# Nanobody recognition of a DUF3575 domain-containing protein

## The site and the starting contacts

The target is a DUF3575 domain-containing protein from Bacteroidota, and the binder is a nanobody. The site poses a mixed chemical problem: a greasy face of β-strands, bordered by polar loops and a good number of acidic residues. A binder has to cover the first without leaving the second unsatisfied. Structures and outcomes here are computed, not measured: each effect was called from a structure prediction model's own scoring of the interface, with no laboratory test behind it.

Target sequence: MKNFFLITLFSLLSFTVFAQSNVRLGYQGVFYPHIGETFFGPNASVEANMGNHFSLNLNIGYLKDHQVIAVNSDIITRSLKFEPEIRFFPRQGLKGFFVGARMSYSNFSSVLKQGNERVSFPTPGEDSVFGFGGVLGFQANFTEHLMLSTSVGLGVESENGEAMPSLTIGMGYRF

Starting nanobody sequence: DVQLVESGGGLVQPGGSLRLSCAASESLSRFTPMAWYRQGPGEQRELVAVILSNGGASYADSVKGRFTISRDNAKNMVYLLMSNLRPEDTAVYYCNRNPNAPWGQGTQVTVSS

Predicted complex (target, then binder):
């Protein structure tokens, strides 16, 4: 079921490729100041031109954090993030500096490792989080088809309102 | 820094119960694990129990079946319910998110007849 949904989603996005778009692979990180931890991991993005200097960027990220809580006790937390983002490029062609508004949906799961044992917690809980924030970024074309996208962001993912900085980088193919 | 204030300790007889509380001065991240540690006289601080944001919990072998950790993220509270206490549970109990974060003053639990 998940694979069918992802295949269907990529198929629909392929139909939008005719409107100047790109696909990217990269990495991203989010720093949570109140716990002092950075979630970091790979991502994949698609971006489609929406006209009038705007684009829609859809990002899926798989981030991890590793915390040592005792000599032989570690917690590994994984985050699957889905991040739609509307971007504005002052210059045409989806290149140069941009500002954006990003929303996020994140699903977290944790594994406790104690010695040689792993304890997973399959019980669903409040492990899905919604967030939003702003981004400032830069896109560059190296060739007719090879491109780079980078951005820094500042968002909130909880009721506490603390801003969480982020960094995103990706390289990809421009159609 | 987040300040953590432990409370609820005291003197109890063997077989008794206590409920320890840990109040955080700031909002706890939903993804921050919280744990109780204890340090007996002349001993190293040891992990007693850990609780994840989704309520999953794990315990040291010496306290399994007797202690229960819980958390209330809306109130920024973590609890440790200790039942069937033994003299060897005598220690200063601390809550923390990880051993590299600042420690509170702890709360003394003394189990003595």
């Amino acid at each position: 079921m998940k694979n069918f949904f992802l295949i269907t989603l990529f198929s629909l996005l392929s139909f939008t490729v005719f409107a100047q778009s790109n696909v990217r692979l990269g990495y991203q990180g989010v720093f949570y100041p109140h716990i002092g931890e950075t979630f970091f991991g790979p991502n994949a993005s698609v971006e489609a031109n929406m006209g009038n200097h705007f684009s829609l960027n859809l990002n899926i990220g798989y981030l991890k954090d590793h915390q040592v809580i005792a000599v032989n006790s570690d917690i590994i937390t994984r985050s699957l993030k889905f991040e739609p983002e509307i971007r504005f490029f002052p210059r045409q062609g989806l290149k140069g500096f941009f500002v954006g508004a990003r929303m996020s949906y994140s699903n977290f799961s944790s594994v406790l490792k104690q010695g040689n044992e792993r304890v997973s917690f399959p019980t669903p809980g409040e492990d899905s989080v919604f967030g939003f924030g702003g981004v400032l970024g830069f896109q560059a074309n190296f060739t007719e088809h090879l491109m780079l996208s980078t951005s820094v962001g500042l968002g909130v993912e909880s009721e506490n309102g603390e801003a969480m900085p982020s960094l995103t980088i990706g390289m990809g193919y421009r159609f | 820094d987040v300040q953590l204030v432990e409370s609820g300790g005291g003197l109890v007889q063997p077989g008794g119960s206590l409920r320890l509380s840990c109040a955080a001065s700031e909002s706890l991240s939903r993804f921050t694990p919280m744990a109780w540690y204890r340090q007996g006289p002349g001993e190293q601080r040891e992990l007693v129990a850990v609780i994840l944001s989704n309520g999953g919990a794990s315990y040291a072998d010496s306290v399994k079946g007797r202690f229960t950790i819980s958390r209330d993220n809306a109130k920024n509270m973590v609890y440790l319910l200790m039942s069937n206490l033994r003299p060897e549970d005598t220690a200063v109990y601390y809550c923390n998110r990880n051993p590299n974060a600042p420690w509170g003053q702890g709360t003394q639990v003394t189990v003595s007849s």

Residues are numbered sequentially along each chain, not by an antibody scheme. In the starting model, CDR1 residue F31 packed on the target's F108, and P33 on its Q67 and I75. In CDR2, V50 and L52 covered target I69, I75, L112 and F121, while S58 hydrogen-bonded to target Q114. In CDR3, P99 sat on target I69. This design was the first reference.

## CDR1 and CDR2 over the strands

The first variant combined F31→Q, A57→V and S58→L with N98→F in CDR3. Outcome of the four edits: predicted to destabilize the complex with the target. The model gave no trustworthy placement, so the new contacts could not be read. In the reference, F31 packed on target F108, S58 hydrogen-bonded to target Q114, and A57 and N98 made only marginal contact. Replacing an aromatic ring with polar glutamine probably suited F108 poorly, but the edits were not separated. The reference stayed as it was.

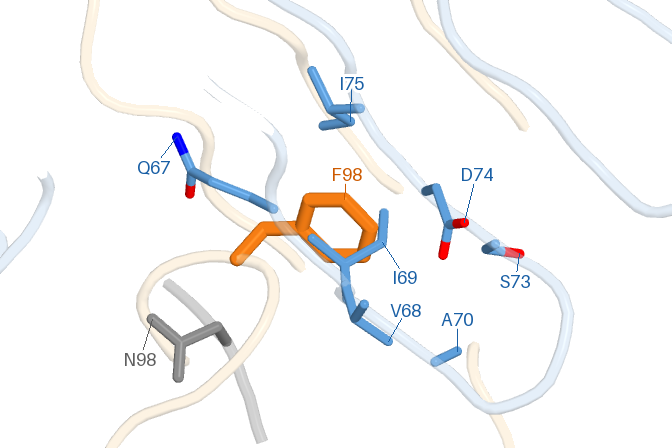
Close-up of N98→F laid onto the earlier design's pose, with the old side chain gray, the new one orange and target residues including Q67, V68, I69 and I75 blue. In every panel, a dashed line is a polar contact in that particular model; the text goes by what most predictions agree on, which may be fewer bonds.

The next variant carried S27→T and S29→I in CDR1, and L52→M and S58→D in CDR2. Together they were, by prediction, a loss for binding. Again the binder was not placed reliably. Before the edits, S29 hydrogen-bonded to target H34, L52 packed on target I75 and F121, and S58 bonded to target Q114; S27 had no steady contact. The acid at 58 may have been unwelcome on a target already rich in acids, though no single edit can be blamed. The reference was kept.

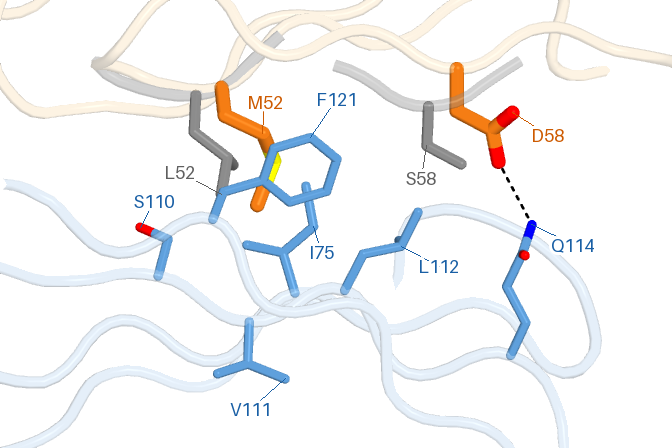
Close-up of L52→M and S58→D, with target I75, L112, Q114 and F121 among the residues drawn.

Another variant paired F31→W in CDR1 with A57→T in CDR2. Binding was evaluated by computation for the pair, which was predicted to help binding. F31 had touched only target F108; W31 packed on target Y32, I35, F39 and F108. T57 still only grazed target F121, as A57 had. Nearby, V2 packed on target H34, S27 bonded to the backbone of target E159, and R30 packed on E159, while P33 lost target Q67. The larger aromatic surface is the likelier source of the gain, though the edits came together. Both were carried into the new reference.

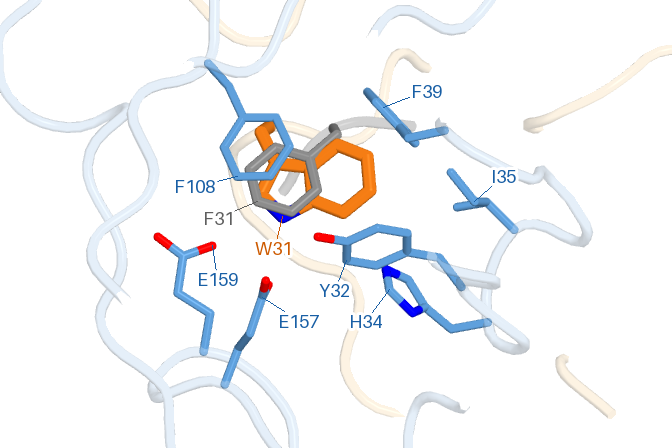
Close-up of F31→W, with target Y32, I35, F39 and F108 among the residues drawn.

## CDR3 along the strand edge

This variant joined G56→F in CDR2 to R97→L in CDR3. The thing to know about the pair is that it was predicted to weaken the interaction with the target, and by a large margin. No dependable placement came out. G56 had only brushed target F121, whereas R97 had hydrogen-bonded to the backbone of target H34 and packed on I35. Leucine's side chain cannot form that hydrogen bond, which may be part of the cost; the share due to F56 is unknown. Neither edit was kept.

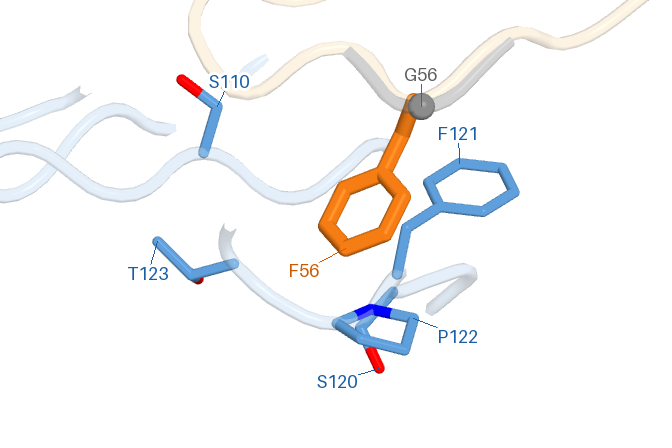
Close-up of G56→F laid onto the earlier design's pose, with target S110, F121, P122 and T123 among the residues drawn.

P99→I was a single edit in CDR3. Once the P99→I variant was adopted, the binder was predicted to bind the target more tightly. P99 had packed on target V68 and I69. I99 kept both and added a backbone-to-backbone hydrogen bond with V68, a bond that proline's ring tends to hinder. R97's side chain moved its hydrogen bond from the backbone of target H34 to that of I35, and T32 lost its packing on I35. I99 joined the reference.

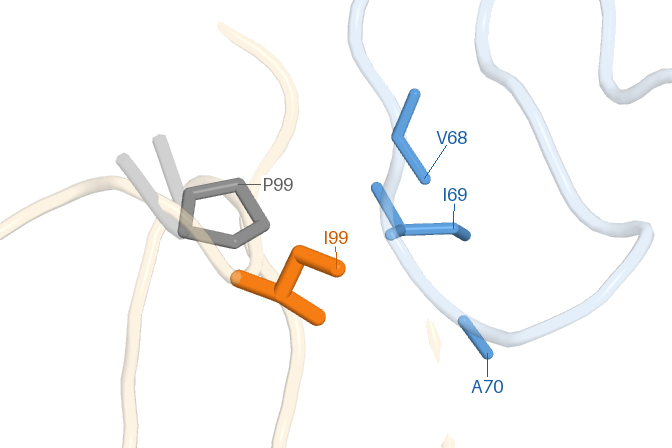
Close-up of P99→I against target V68, I69 and A70.

## Binder positions 31 and 53

W31→Y changed one aromatic residue for another in CDR1. Outcome of W31→Y: predicted to destabilize the complex with the target. W31 had packed on target Y32, I35, F39 and F108. Y31 kept Y32 and F108, added H34 and V129, and hydrogen-bonded to target E157, but lost I35 and F39. R30 also lost a backbone hydrogen bond to E159, while T32 regained I35. The smaller ring probably covered less of the greasy surface than this spot rewards. W31 stayed.

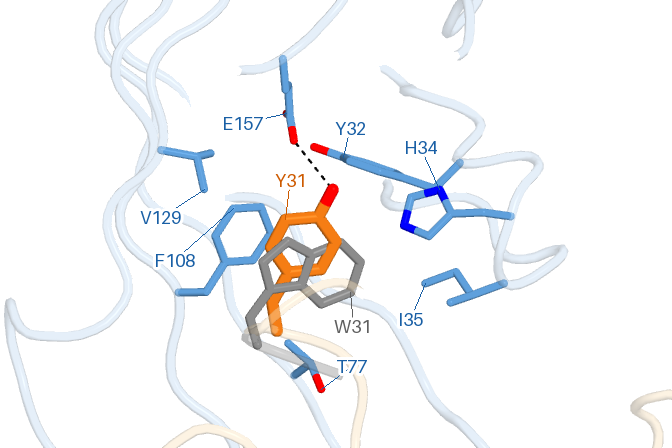
Close-up of W31→Y, with target Y32, I35, F108 and E157 among the residues drawn.

S53→H followed, in CDR2. It was, by prediction, a loss for binding. S53 had hydrogen-bonded to target S110, through both its side chain and its backbone. H53 still bonded to S110, added a hydrogen bond to D127, and packed on S109, S110 and D127. R30 lost its backbone hydrogen bond to target E159, but the contacts as a whole do not explain the result. S53 was retained.

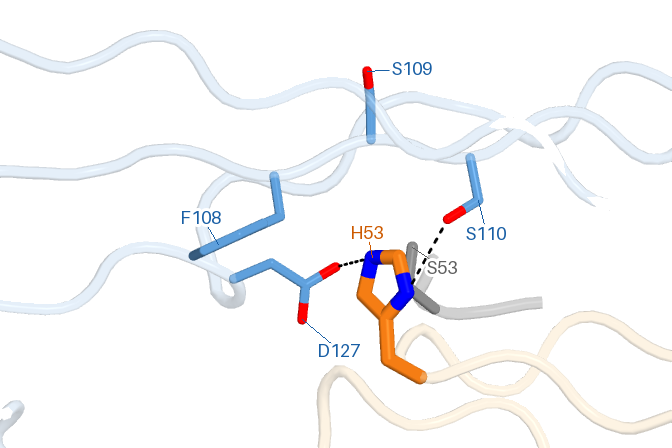
Close-up of S53→H against target F108, S109, S110 and D127.

S53→G removed the side chain at the same position. Binding was evaluated in the model for S53→G, which was predicted neither to help nor to hurt binding. Both hydrogen bonds to target S110 disappeared, G53 merely grazed D127, and R30 lost a hydrogen bond to the backbone of target S128. The serine's bonds were therefore probably worth little overall. With no gain to carry forward, the reference still had S53.

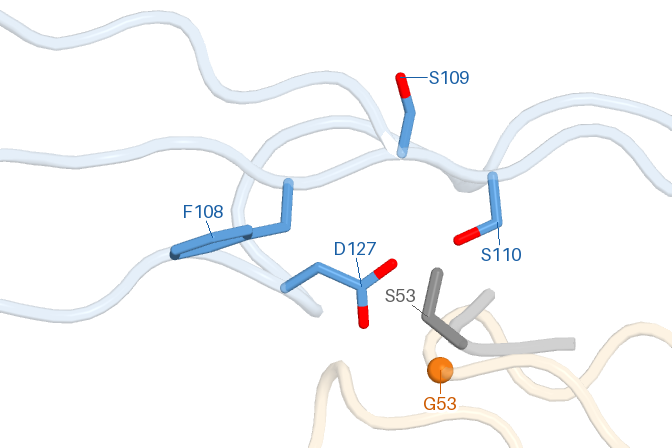
Close-up of S53→G against target F108, S109, S110 and D127.

## CDR1 beside the H34 loop

S29→P placed a proline in CDR1. The thing to know about S29→P is that it was predicted to strengthen the interaction with the target. S29 had made only slight contact with target H34, E159 and N160; P29 packed on I35 and N160. E26 now packed on H34, and S27 formed a backbone hydrogen bond to it. A nonpolar side chain probably suited I35 better than serine did. P29 entered the reference.

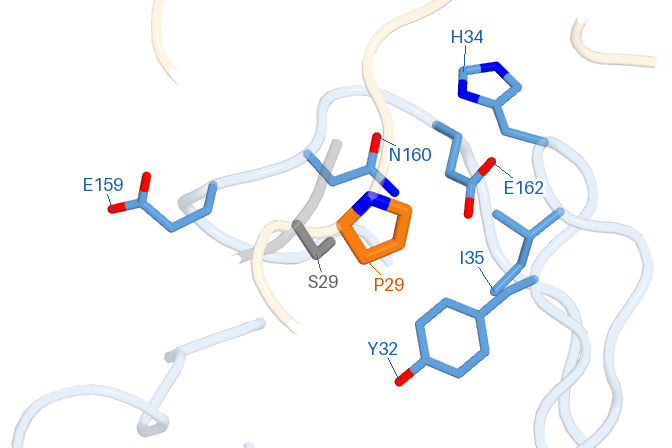
Close-up of S29→P, with target H34, I35, E159 and N160 among the residues drawn.

P33→A trimmed a CDR1 residue near the strands. With this variant, the binder was predicted to bind the target more loosely. P33 had packed on target I75; A33 did so too, and added a backbone hydrogen bond to Q67. R97 gained a backbone bond to Q67, and I99 reached A70. Against that, S27 lost its backbone bond to H34, and S53 lost both bonds to S110. These exchanges do not clearly account for the loss. P33 remained.

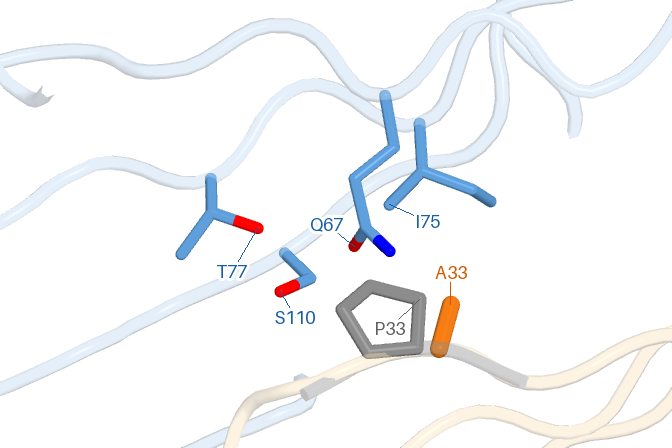
Close-up of P33→A against target Q67, I75, T77 and S110.

T32→I exchanged a polar CDR1 side chain for a greasy one. Outcome of T32→I: predicted to destabilize the complex with the target. T32 had barely met target I35, and I32 packed on it properly. The one recorded cost was N98's hydrogen bond to target Q67, which may or may not be the reason. T32 was kept.

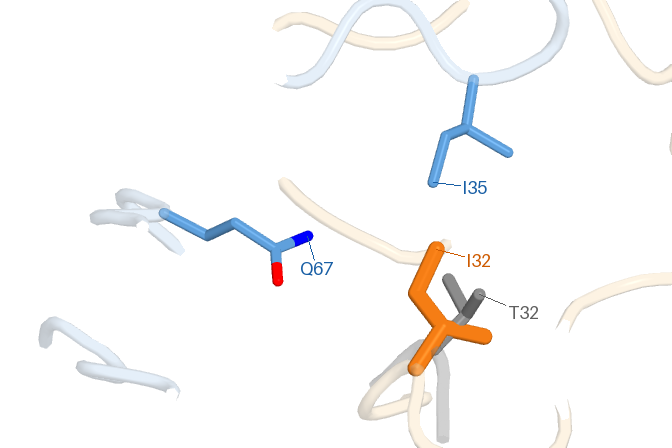
Close-up of T32→I against target I35 and Q67.

S27→K added a positive charge in CDR1. It was predicted to be binding-neutral. K27 kept the backbone hydrogen bond to target H34 and packed on E159, but R30 gave up its own packing there. One basic residue seems to have taken over from another, for little net change. The reference kept S27.

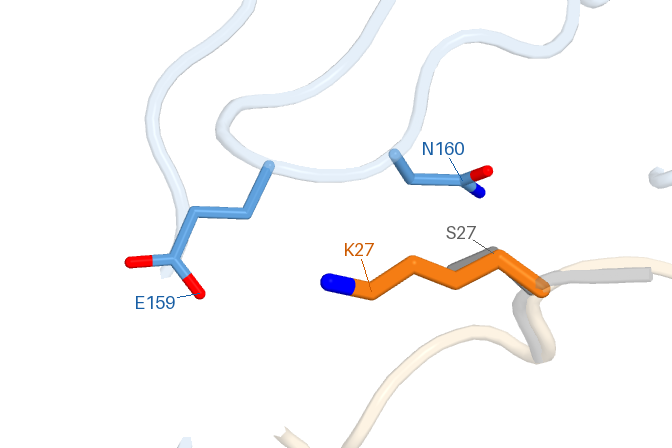
Close-up of S27→K against target E159 and N160.

P29→K put a charged side chain where proline had been. Binding was evaluated computationally for P29→K, which was predicted to hurt binding. P29 had packed on target I35 and N160. K29 formed a salt bridge with E157, hydrogen-bonded to N160 and packed on Y32, but lost I35; S27 also lost its backbone bond to H34. The new charge pairing probably did not repay the lost contacts. P29 stayed.

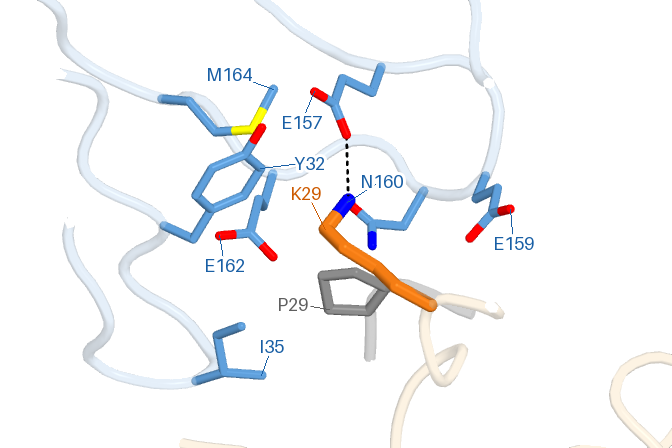
Close-up of P29→K, with target Y32, I35, E157 and N160 among the residues drawn.

W31→Y was tried again, now beside P29. The thing to know about W31→Y is that here, too, it was predicted to weaken the interaction with the target. Y31 kept target Y32 and F108 and hydrogen-bonded to E157, but gave up I35 and F39. P29 packed on H34 as E26 left it. As before, the smaller aromatic surface is the likely reason. W31 was retained.

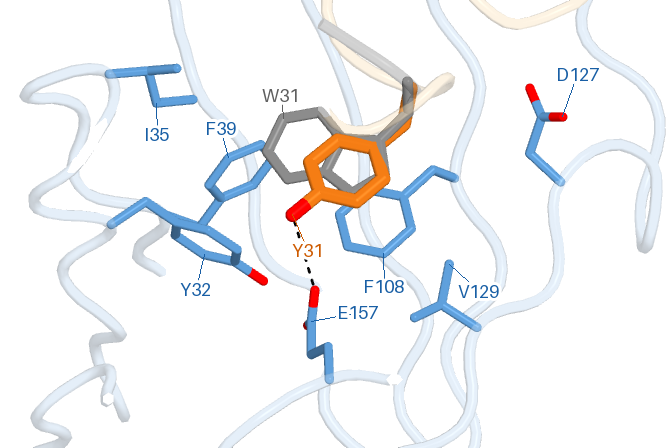
Close-up of W31→Y, with target Y32, I35, F39, F108 and E157 among the residues drawn.

## CDR1 and CDR2 together

One variant combined T32→I and P33→A in CDR1 with S53→L and S58→N in CDR2. Once this variant was adopted, the binder was predicted to bind the target more tightly. I32 packed on target Q67, and A33 kept I75 while adding a backbone bond to Q67. L53 gave up serine's bonds to S110 but packed on F108, S109, S110, G125 and E126. N58, where serine had made marginal contact, packed on L112 and F121. N98 lost its bond to Q67. L53's broad nonpolar contact may have driven the gain, since I32 and A33 had each lost when tried alone, but L53 and N58 were never isolated. All four edits were carried forward.

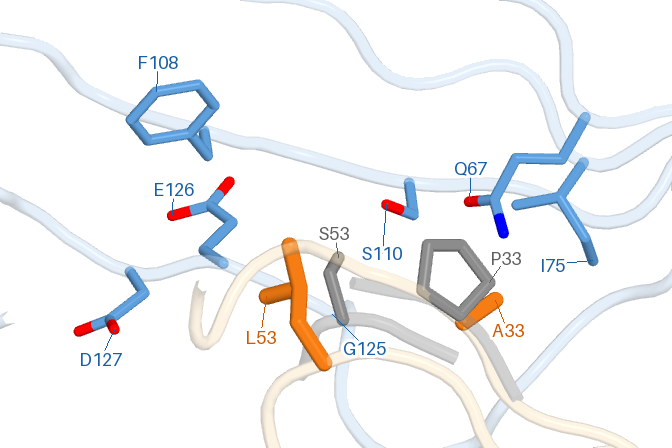
Close-up of S53→L and P33→A, with target Q67, I75, F108, S110 and G125 among the residues drawn.

I32→Y then changed the new isoleucine. Outcome of I32→Y: predicted to destabilize the complex with the target. I32 had packed on target Q67; Y32 of the binder packed on I35, E37 and Q67 and hydrogen-bonded to E37. Its neighbors paid: P29 lost target Y32, W31 lost E37, and R97 lost its bond to the backbone of I35. The bulkier ring may have disturbed them. I32 stayed.

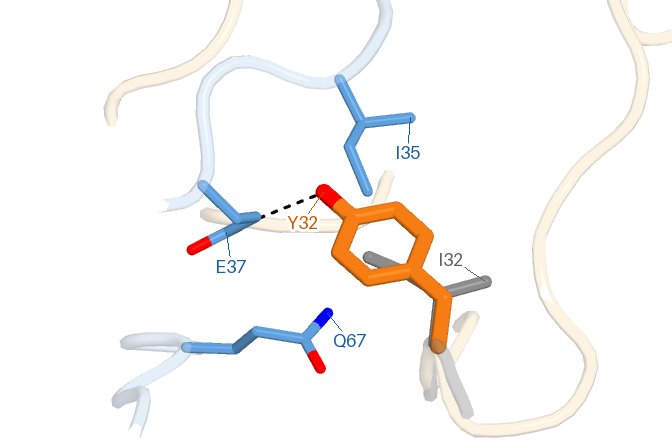
Close-up of I32→Y against target I35, E37 and Q67.

## CDR2 and CDR3 together

This variant held N54→D and G56→S in CDR2, and N98→H and I99→E in CDR3. It was, by prediction, a heavy loss for binding. N54 had packed on target G125 and E126 and bonded to the backbone of E126; D54 only grazed F121 and T123. S56 made no steady contact. H98 kept its bond to E37 but exchanged V68 for Q67. E99 kept the backbone pairing with V68 but lost its side chain's packing on V68, I69 and A70. A charged acid is a poor match for that greasy patch, a likely contributor, though the edits were not separated. The reference was unchanged.

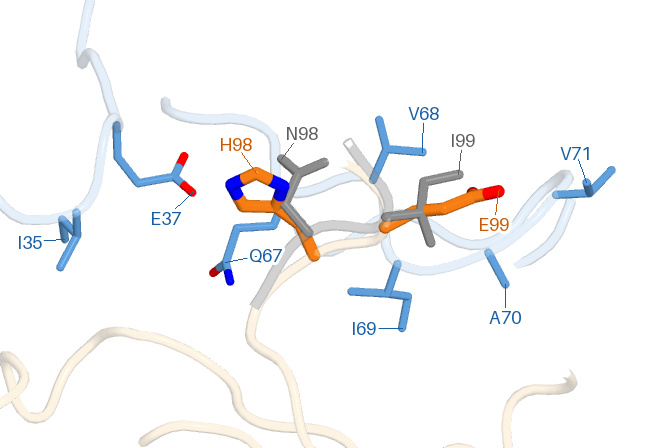
Close-up of N98→H and I99→E, with target E37, Q67, V68, I69 and A70 among the residues drawn.

## The finished complex

The best design was therefore the reference set by the T32→I, P33→A, S53→L and S58→N variant, which also carried F31→W, A57→T, P99→I and S29→P. It was predicted to bind far better than the start, and the model placed it with confidence.

Final nanobody sequence: DVQLVESGGGLVQPGGSLRLSCAASESLPRWIAMAWYRQGPGEQRELVAVILLNGGTNYADSVKGRFTISRDNAKNMVYLLMSNLRPEDTAVYYCNRNINAPWGQGTQVTVSS

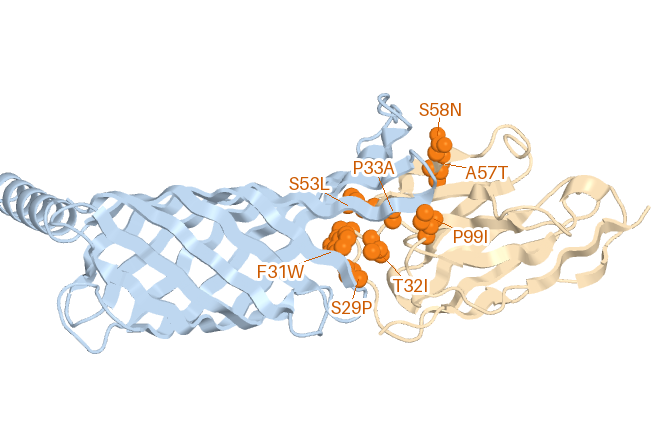
The whole final complex, with the target pale blue, the binder pale orange, and the side chains that differ from the start as orange spheres.

## What this target wants from a binder

The predictions favor a large aromatic at binder position 31, over target Y32, I35, F39 and F108. Tryptophan outdid tyrosine in two backgrounds, even though tyrosine gained a hydrogen bond. Position 99 favors a greasy residue that can also pair its backbone with target V68; isoleucine beat proline, and acid there belonged to a heavily losing set. Position 29 favors proline over serine or lysine.

Position 53 tolerated losing its serine hydrogen bonds, and leucine there came with a gain, as did asparagine at 58, but neither was tested alone. Isoleucine at 32 and alanine at 33 lost singly and won only in that combination, so their value appears to depend on context. R97 and N54 are best left alone, with the caution that each was changed only alongside other edits.

What to avoid, on these predictions, is trading greasy contact for a new polar one at positions 29 and 31, and adding acids to a binder that faces so many already. More contacts did not always mean a better prediction, as histidine at 53 showed.